Tai4 from Neisseria is an amidase immunity protein of the type VI secretion system, and here it is the target of a 113-residue nanobody.

Target sequence: MKQMLSIFLLLAIYILPAHAQQDSLLERRKLLQNWGFSHCLYHFGEGKWLKEDVGAASGVYFQAGGHQAPAYQAIKKFINNAMINSKETDSQNNKLIFYKCLKIYNSNEYKRMIKKMDKYS

Starting nanobody: QVQLQESGGGLVQPGGSLRLSCAASGTILSLSYMGWYRQAPGKERELVASINSRGNTLYAESVEGRFTISRDNVKNTLYLQMNSLKPEDTAMYYCRDFNTNSWGQGTQVTVSS

The site is mostly helical. It takes in target Trp35, the stretch from Gly59 to Ala64, a loop from Gly65 to Gln68, and a helix bearing Ala69, Tyr72, Gln73 and Lys76. All structures and binding outcomes here come from computation, not experiment. Numbering runs sequentially along each chain, without an antibody scheme. Substitutions are always in the binder, and each mutant is compared with the parent sequence, the best design so far.

The first mutant has leucine in place of Tyr33, a CDR1 residue lying against target Gly59, Phe62 and Gln63. Swapped into the parent sequence, leucine impairs predicted binding. No reliable pose emerges, perhaps because leucine cannot cover this helix as a flat ring does.

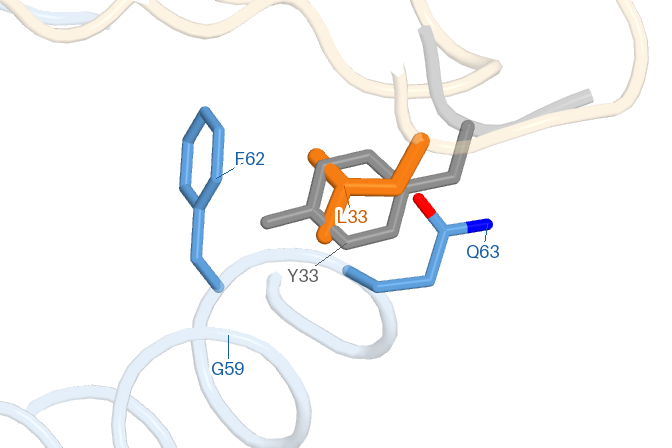
Leucine in place of Tyr33 beside target Gly59, Phe62 and Gln63, with the old side chain gray, the new one orange and target residues blue. Only one of the repeated predictions is pictured each time, with dashes for its possible hydrogen bonds; only those that persist from model to model count as bonds in the text.

Lysine goes in place of CDR2's Arg54, which only grazes target Ala64, Gly65 and Gly66. Modelling suggests that this enhances recognition. Lysine hydrogen-bonds to the backbone of target Ala64 and Gly65 and forms a salt bridge with Asp23, so its compact amine probably fits this helix end better. Lys54 is kept.

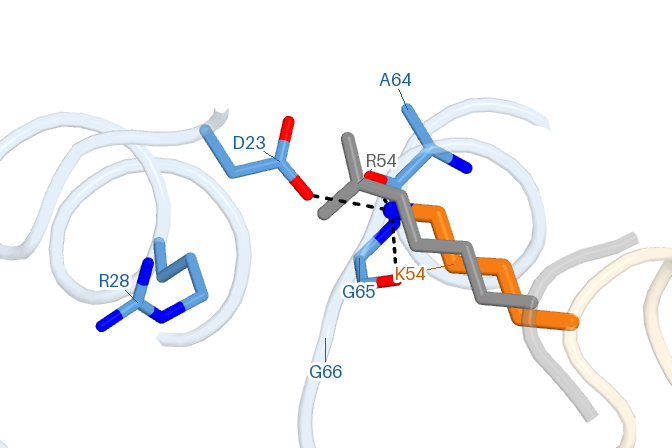
Lysine in place of Arg54, with target Asp23, Arg28, Ala64, Gly65 and Gly66.

Aspartates replace Asn52 and Asn56, and arginine returns in place of Lys54. Asn52 hydrogen-bonds to target Phe62's backbone, and Asn56 rests on target His67. This mutant is predicted to stick far worse than the parent sequence and cannot be placed reliably. Negative charge near a backbone carbonyl may compound the loss of lysine.

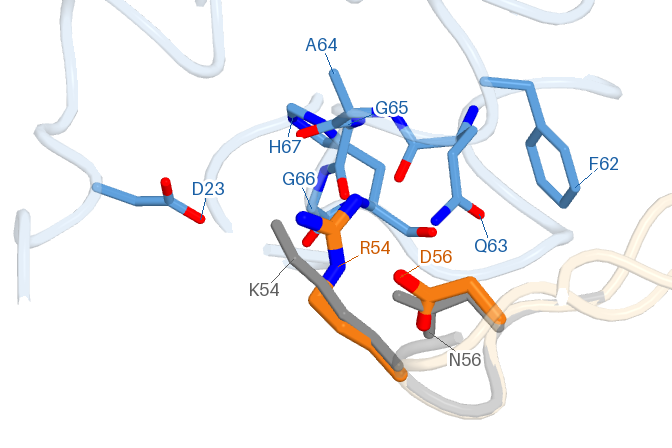
Arg54 and Asp56 laid onto the earlier pose, near target Asp23 and Phe62 through His67.

Alanines replace CDR2's Ser50 and Thr57, which both brush target Phe62, with Thr57 also near target Ala69. The computed effect on binding is favorable. Ala50 now packs against target Phe62, while Ala57 makes only glancing contacts. A methyl plausibly suits the ring better than a hydroxyl, though neither substitution is tested alone. Both are carried forward, and the new parent's model lacks the Lys54 salt bridge.

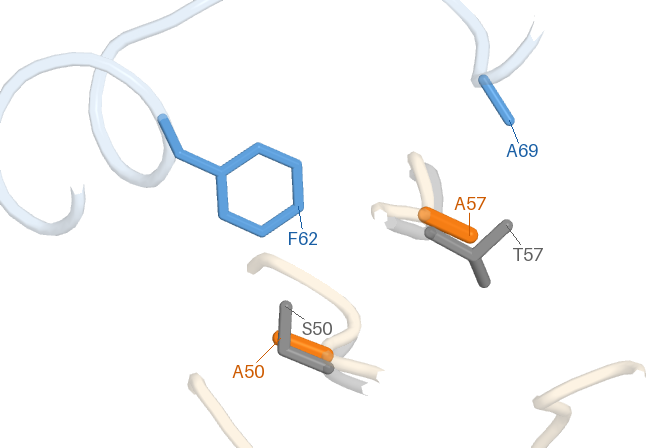
Alanines in place of Ser50 and Thr57, beside target Phe62 and Ala69.

The next mutant has alanine in place of Ser53, arginine in place of Lys54 and histidine in place of Asn56. Ser53 hydrogen-bonds to target Gln63, and the others meet the target loop. In the model, the combination seems to hurt binding. Arg54 retains the backbone bonds, His56 bonds to target His67's backbone, and binder Asn52 and Asn99 gain hydrogen bonds. Ala53 loses hold of target Gln63, however, which may outweigh these gains.

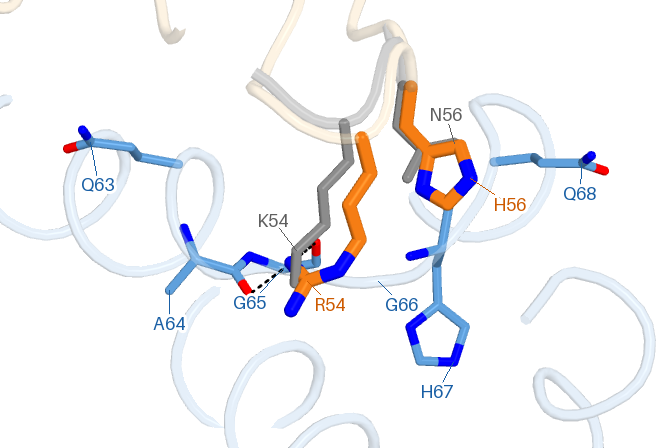
His56 and Arg54 along target Gln63 through Gln68.

Valine replaces Ala50, against target Phe62, and serine replaces Lys54, bonded to target Ala64 and Gly65. Predicted affinity weakens sharply, with no dependable pose. Valine may crowd the ring, and serine may fall short of the backbone.

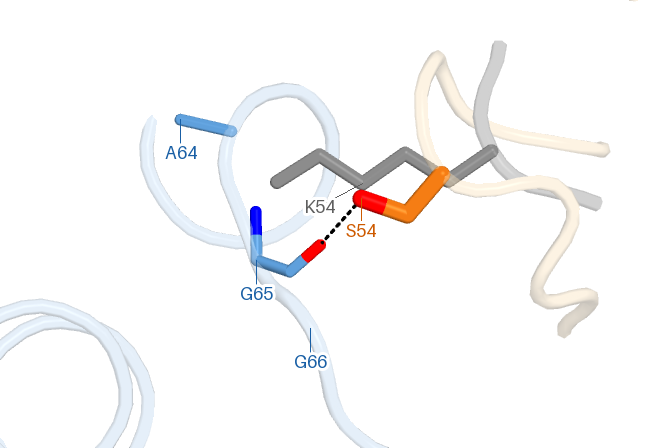
Serine in place of Lys54, with target Ala64, Gly65 and Gly66.

Tyrosine replaces the lightly engaged Ala57, and tryptophans replace Leu58 and Tyr59 in CDR2. Leu58 nestles among target Trp35, Phe62 and Tyr72, while Tyr59 meets target Ala69 and Lys76. Together these greatly impair predicted binding. The pose becomes uncertain, probably because the added bulk does not fit.

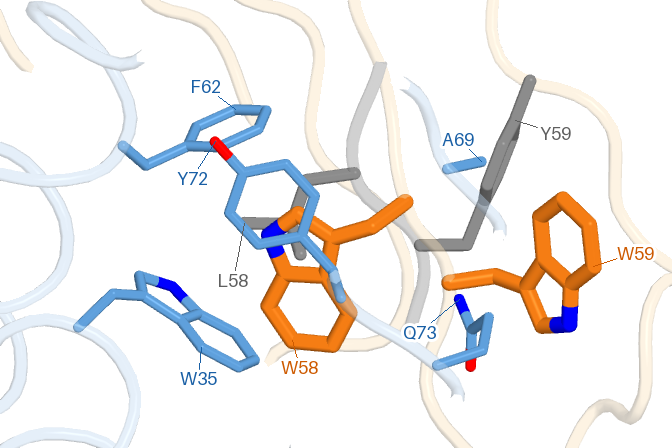
Trp58 and Trp59 near target Trp35, Phe62, Ala69, Tyr72 and Gln73.

Threonine goes in place of Tyr33, methionine in place of Ala57 and asparagine in place of Tyr59. The tyrosines cover target Phe62, Gln63 and Ala69. Modelling suggests that recognition is severely hindered. No convincing complex forms, plausibly through lost aromatic packing.

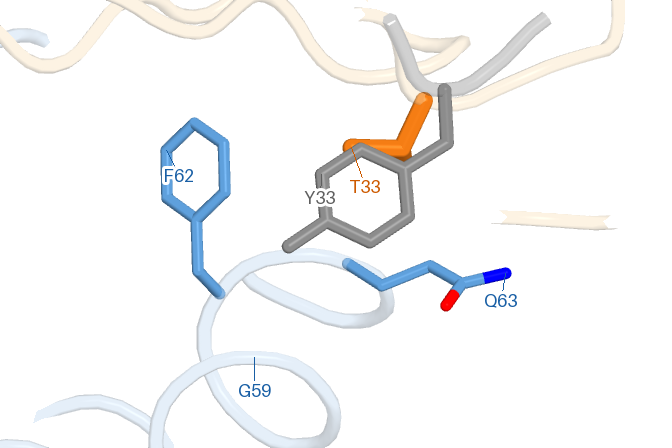
Threonine in place of Tyr33, beside target Gly59, Phe62 and Gln63.

Asparagine replaces Tyr33, tryptophan Ile51 and tyrosine Asn52. Ile51 skims target Phe62, while the other two press on target Phe62 and Gln63. This binder is expected to stick much worse than the parent sequence. Its placement is unresolved, but it may lose a useful ring while overfilling CDR2.

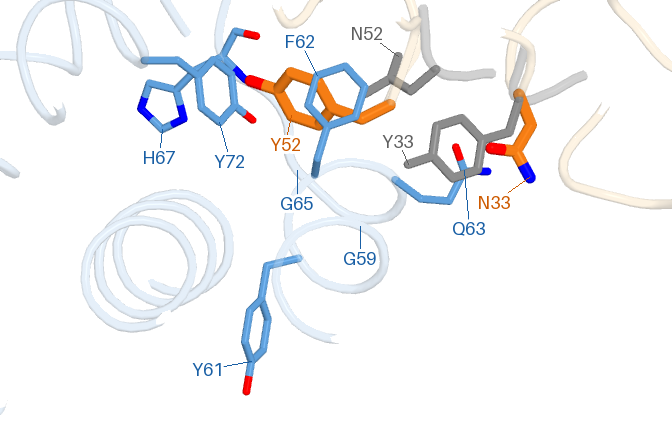
Tyr52 and Asn33 laid onto the earlier pose, around target Gly59, Phe62, Gln63 and His67.

Another mutant has asparagine in place of Ser53, glutamine in place of Asn56 and tryptophan in place of Leu58. The originals touch target Gln63, His67 and the aromatic cluster around Trp35, respectively. The computed effect is strongly detrimental, leaving no trustworthy pose. Crowding by Trp58 is again a candidate cause, though not an isolated one.

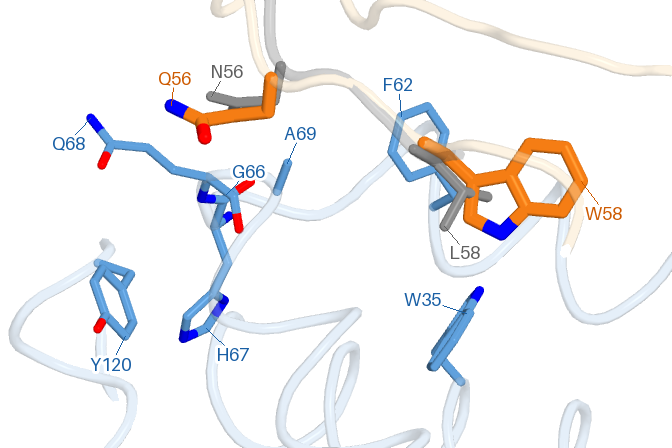
Gln56 and Trp58 with target Trp35, Phe62 and Gly66 through Ala69.

Isoleucine replaces Tyr33, on target Phe62 and Gln63, and leucine replaces Asn56, on target His67. The pair seems to hurt modelled binding badly. With no settled pose, one can only infer that hydrophobicity alone does not reproduce these contacts.

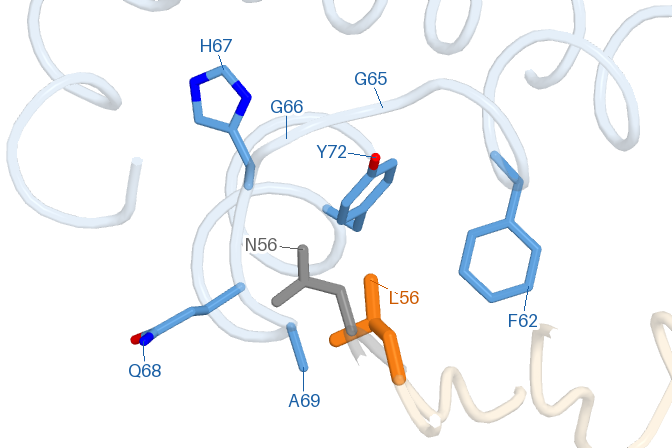
Leucine in place of Asn56, near target Phe62, Gly65 through Ala69, and Tyr72.

Asparagine goes in place of Tyr33, with tyrosines in place of Ser53 and Asn56, changing the partners of target Phe62, Gln63 and His67. Predicted affinity falls steeply, and the binder has no clear position. Rings may be too large where short polar residues sat, although losing Tyr33 could also be responsible.

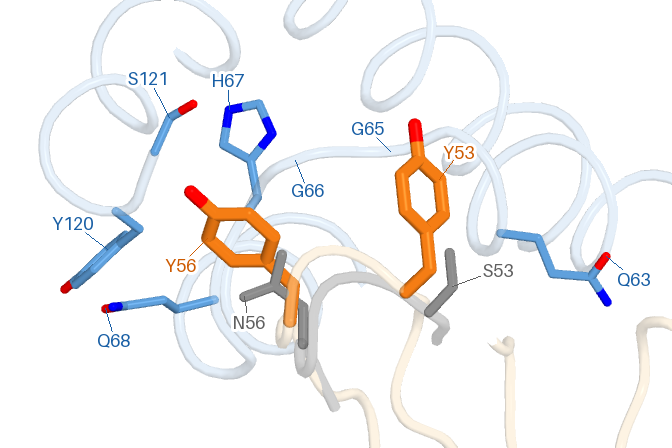
Tyr53 and Tyr56 near target Gln63, Gly65 through Gln68, and Tyr120.

Leucine replaces Ala50 and lysine replaces Asn52, both neighbors of target Phe62. Introduced into the parent sequence, they heavily impair predicted binding. No reliable arrangement is found, which suggests limited room around that ring.

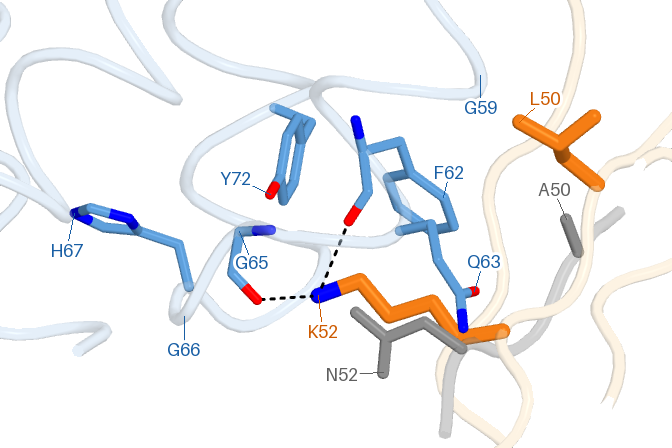
Leu50 and Lys52 with target Gly59, Phe62, Gln63, His67 and Tyr72.

Threonine goes in place of Ile28, a CDR1 residue without lasting target contact. Modelling suggests that recognition is essentially unaffected. Threonine also stays clear of the target, which likely explains the indifference, and the parent sequence keeps Ile28.

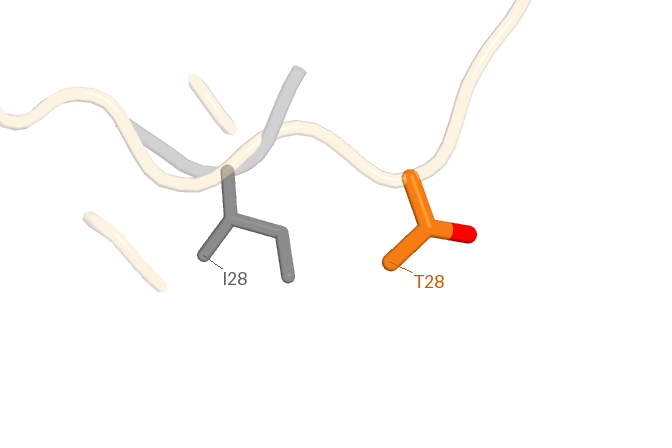
Threonine in place of Ile28, with the old binder laid onto the new pose and no target residue near enough to draw.

Glycine replaces Lys54, and histidines replace Asn56 and Leu58. The old residues engage target Ala64 and Gly65, His67, and the aromatic cluster. This mutant is predicted to hold the target far less well, with no secure pose. Losing the lysine's bonds and putting a polar ring in a hydrophobic spot may both contribute.

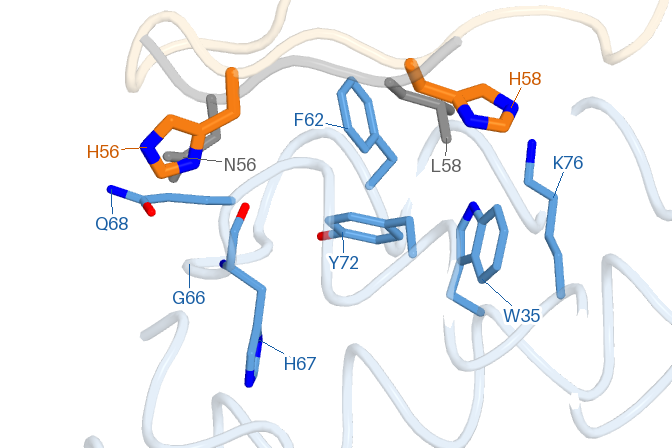
His56 and His58 among target Trp35, Phe62, His67 and Tyr72.

Proline replaces Ala50, aspartate Asn56 and leucine Tyr59, residues that lean on target Phe62, His67 and Ala69, respectively. The computed effect is highly unfavorable. Proline might distort the binder's strand, but without a credible pose the contacts offer no explanation.

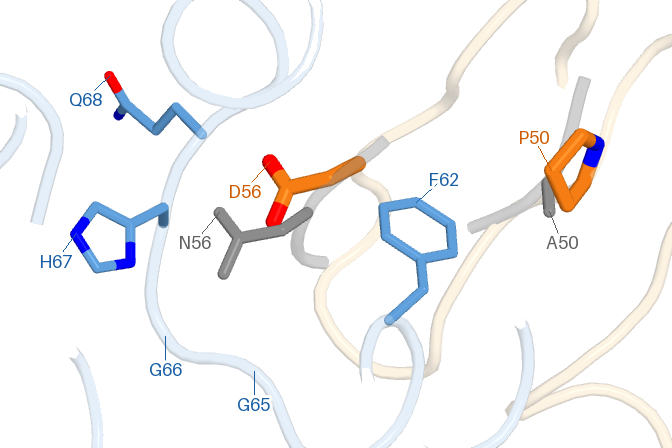
Pro50 and Asp56 near target Phe62 and Gly65 through Gln68.

Asparagine alone goes in place of Ser53, the hydrogen-bond partner of target Gln63. It seems to hurt predicted binding. Asn53 merely grazes that glutamine, and the bond to target Gly65's backbone passes from binder Lys54 to Asn52. Serine's short hydroxyl apparently has a geometry that neither asparagine nor alanine supplies.

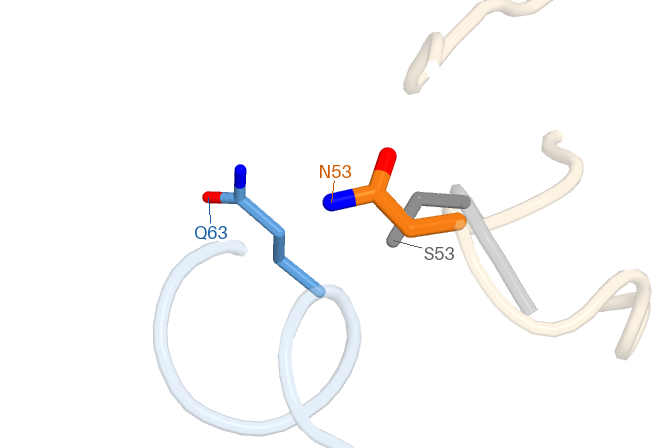
Asparagine in place of Ser53, beside target Gln63.

Glutamate replaces Tyr33 and serine replaces Ala50. Both old residues rest on target Phe62, and the tyrosine also on Gln63. Expected affinity weakens greatly. Glu33 retains only the packing on target Gln63 and Ser50 scarcely reaches target Phe62, so uncovering that ring is the likely cost.

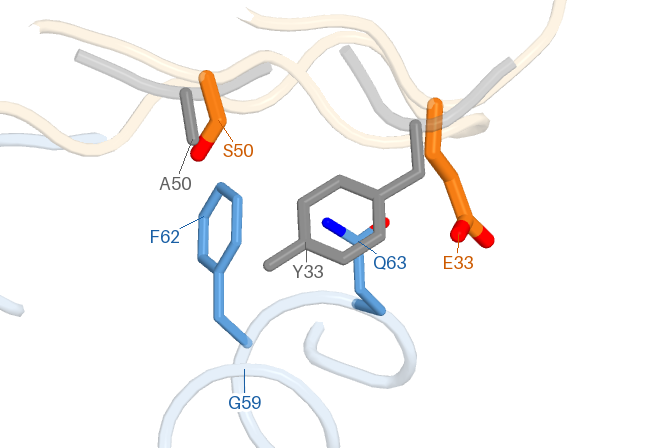
Glu33 and Ser50 with target Gly59, Phe62 and Gln63.

Asparagine goes in place of Ser32 and valine in place of Met34 in CDR1, with proline in place of Phe98 in CDR3. None of the originals touches the target steadily. Swapped into the parent sequence, the set boosts predicted binding and is kept. Asn32 packs against target Gln63, while Val34 and Pro98 remain off the interface. Binder Tyr33 regains target Gly59 and bonds through its backbone to target Gln63, and binder Ala57 forms a backbone-to-backbone hydrogen bond with target Ala69. The loops may be seated better, but no single substitution can be credited.

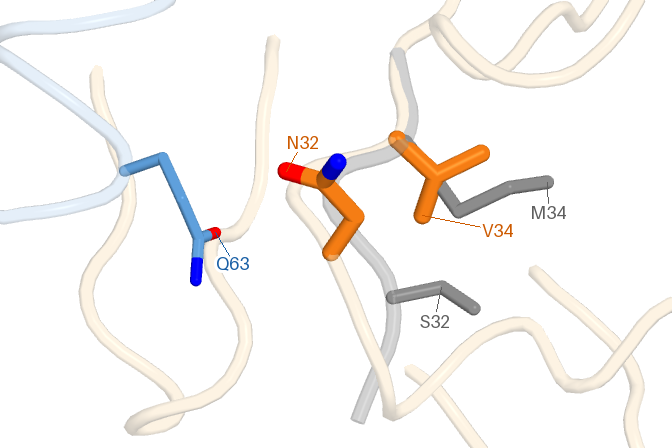
Asn32 and Val34 with target Gln63, the old binder laid onto the new pose.

This mutant is the best design overall and is predicted to bind far better than the starting nanobody. It carries Asn32, Val34, Ala50, Lys54, Ala57 and Pro98.

Final sequence: QVQLQESGGGLVQPGGSLRLSCAASGTILSLNYVGWYRQAPGKERELVAAINSKGNALYAESVEGRFTISRDNVKNTLYLQMNSLKPEDTAMYYCRDPNTNSWGQGTQVTVSS

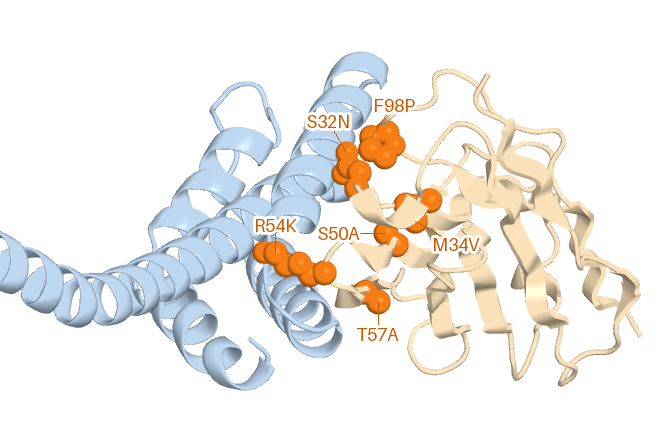
The final complex, with the target pale blue, the binder pale orange and side chains that differ from the start as orange spheres.

The predictions favor a binder that closely surrounds target Phe62 and Gln63. That means tyrosine at 33, a small nonpolar residue at 50, and short, neutral hydrogen-bonding side chains at 52 and 53, namely asparagine and serine. Lysine is preferred to arginine at 54, facing the backbone of target Ala64 and Gly65. Single substitutions support the choices at 33, 53 and 54, while the rest are inferred from combinations.

Further along the binder, the favored design keeps Asn56 on target His67, a medium-sized hydrophobic Leu58 among target Trp35, Phe62 and Tyr72, and Ala57 and Tyr59 beside target Ala69. Asn32, Val34 and Pro98 are favored as a set. The predictions argue against removing the ring at 33 or the hydroxyl at 53 and, less certainly, against bulk at 50, 52 or 58 and acidic residues at 33, 52 or 56.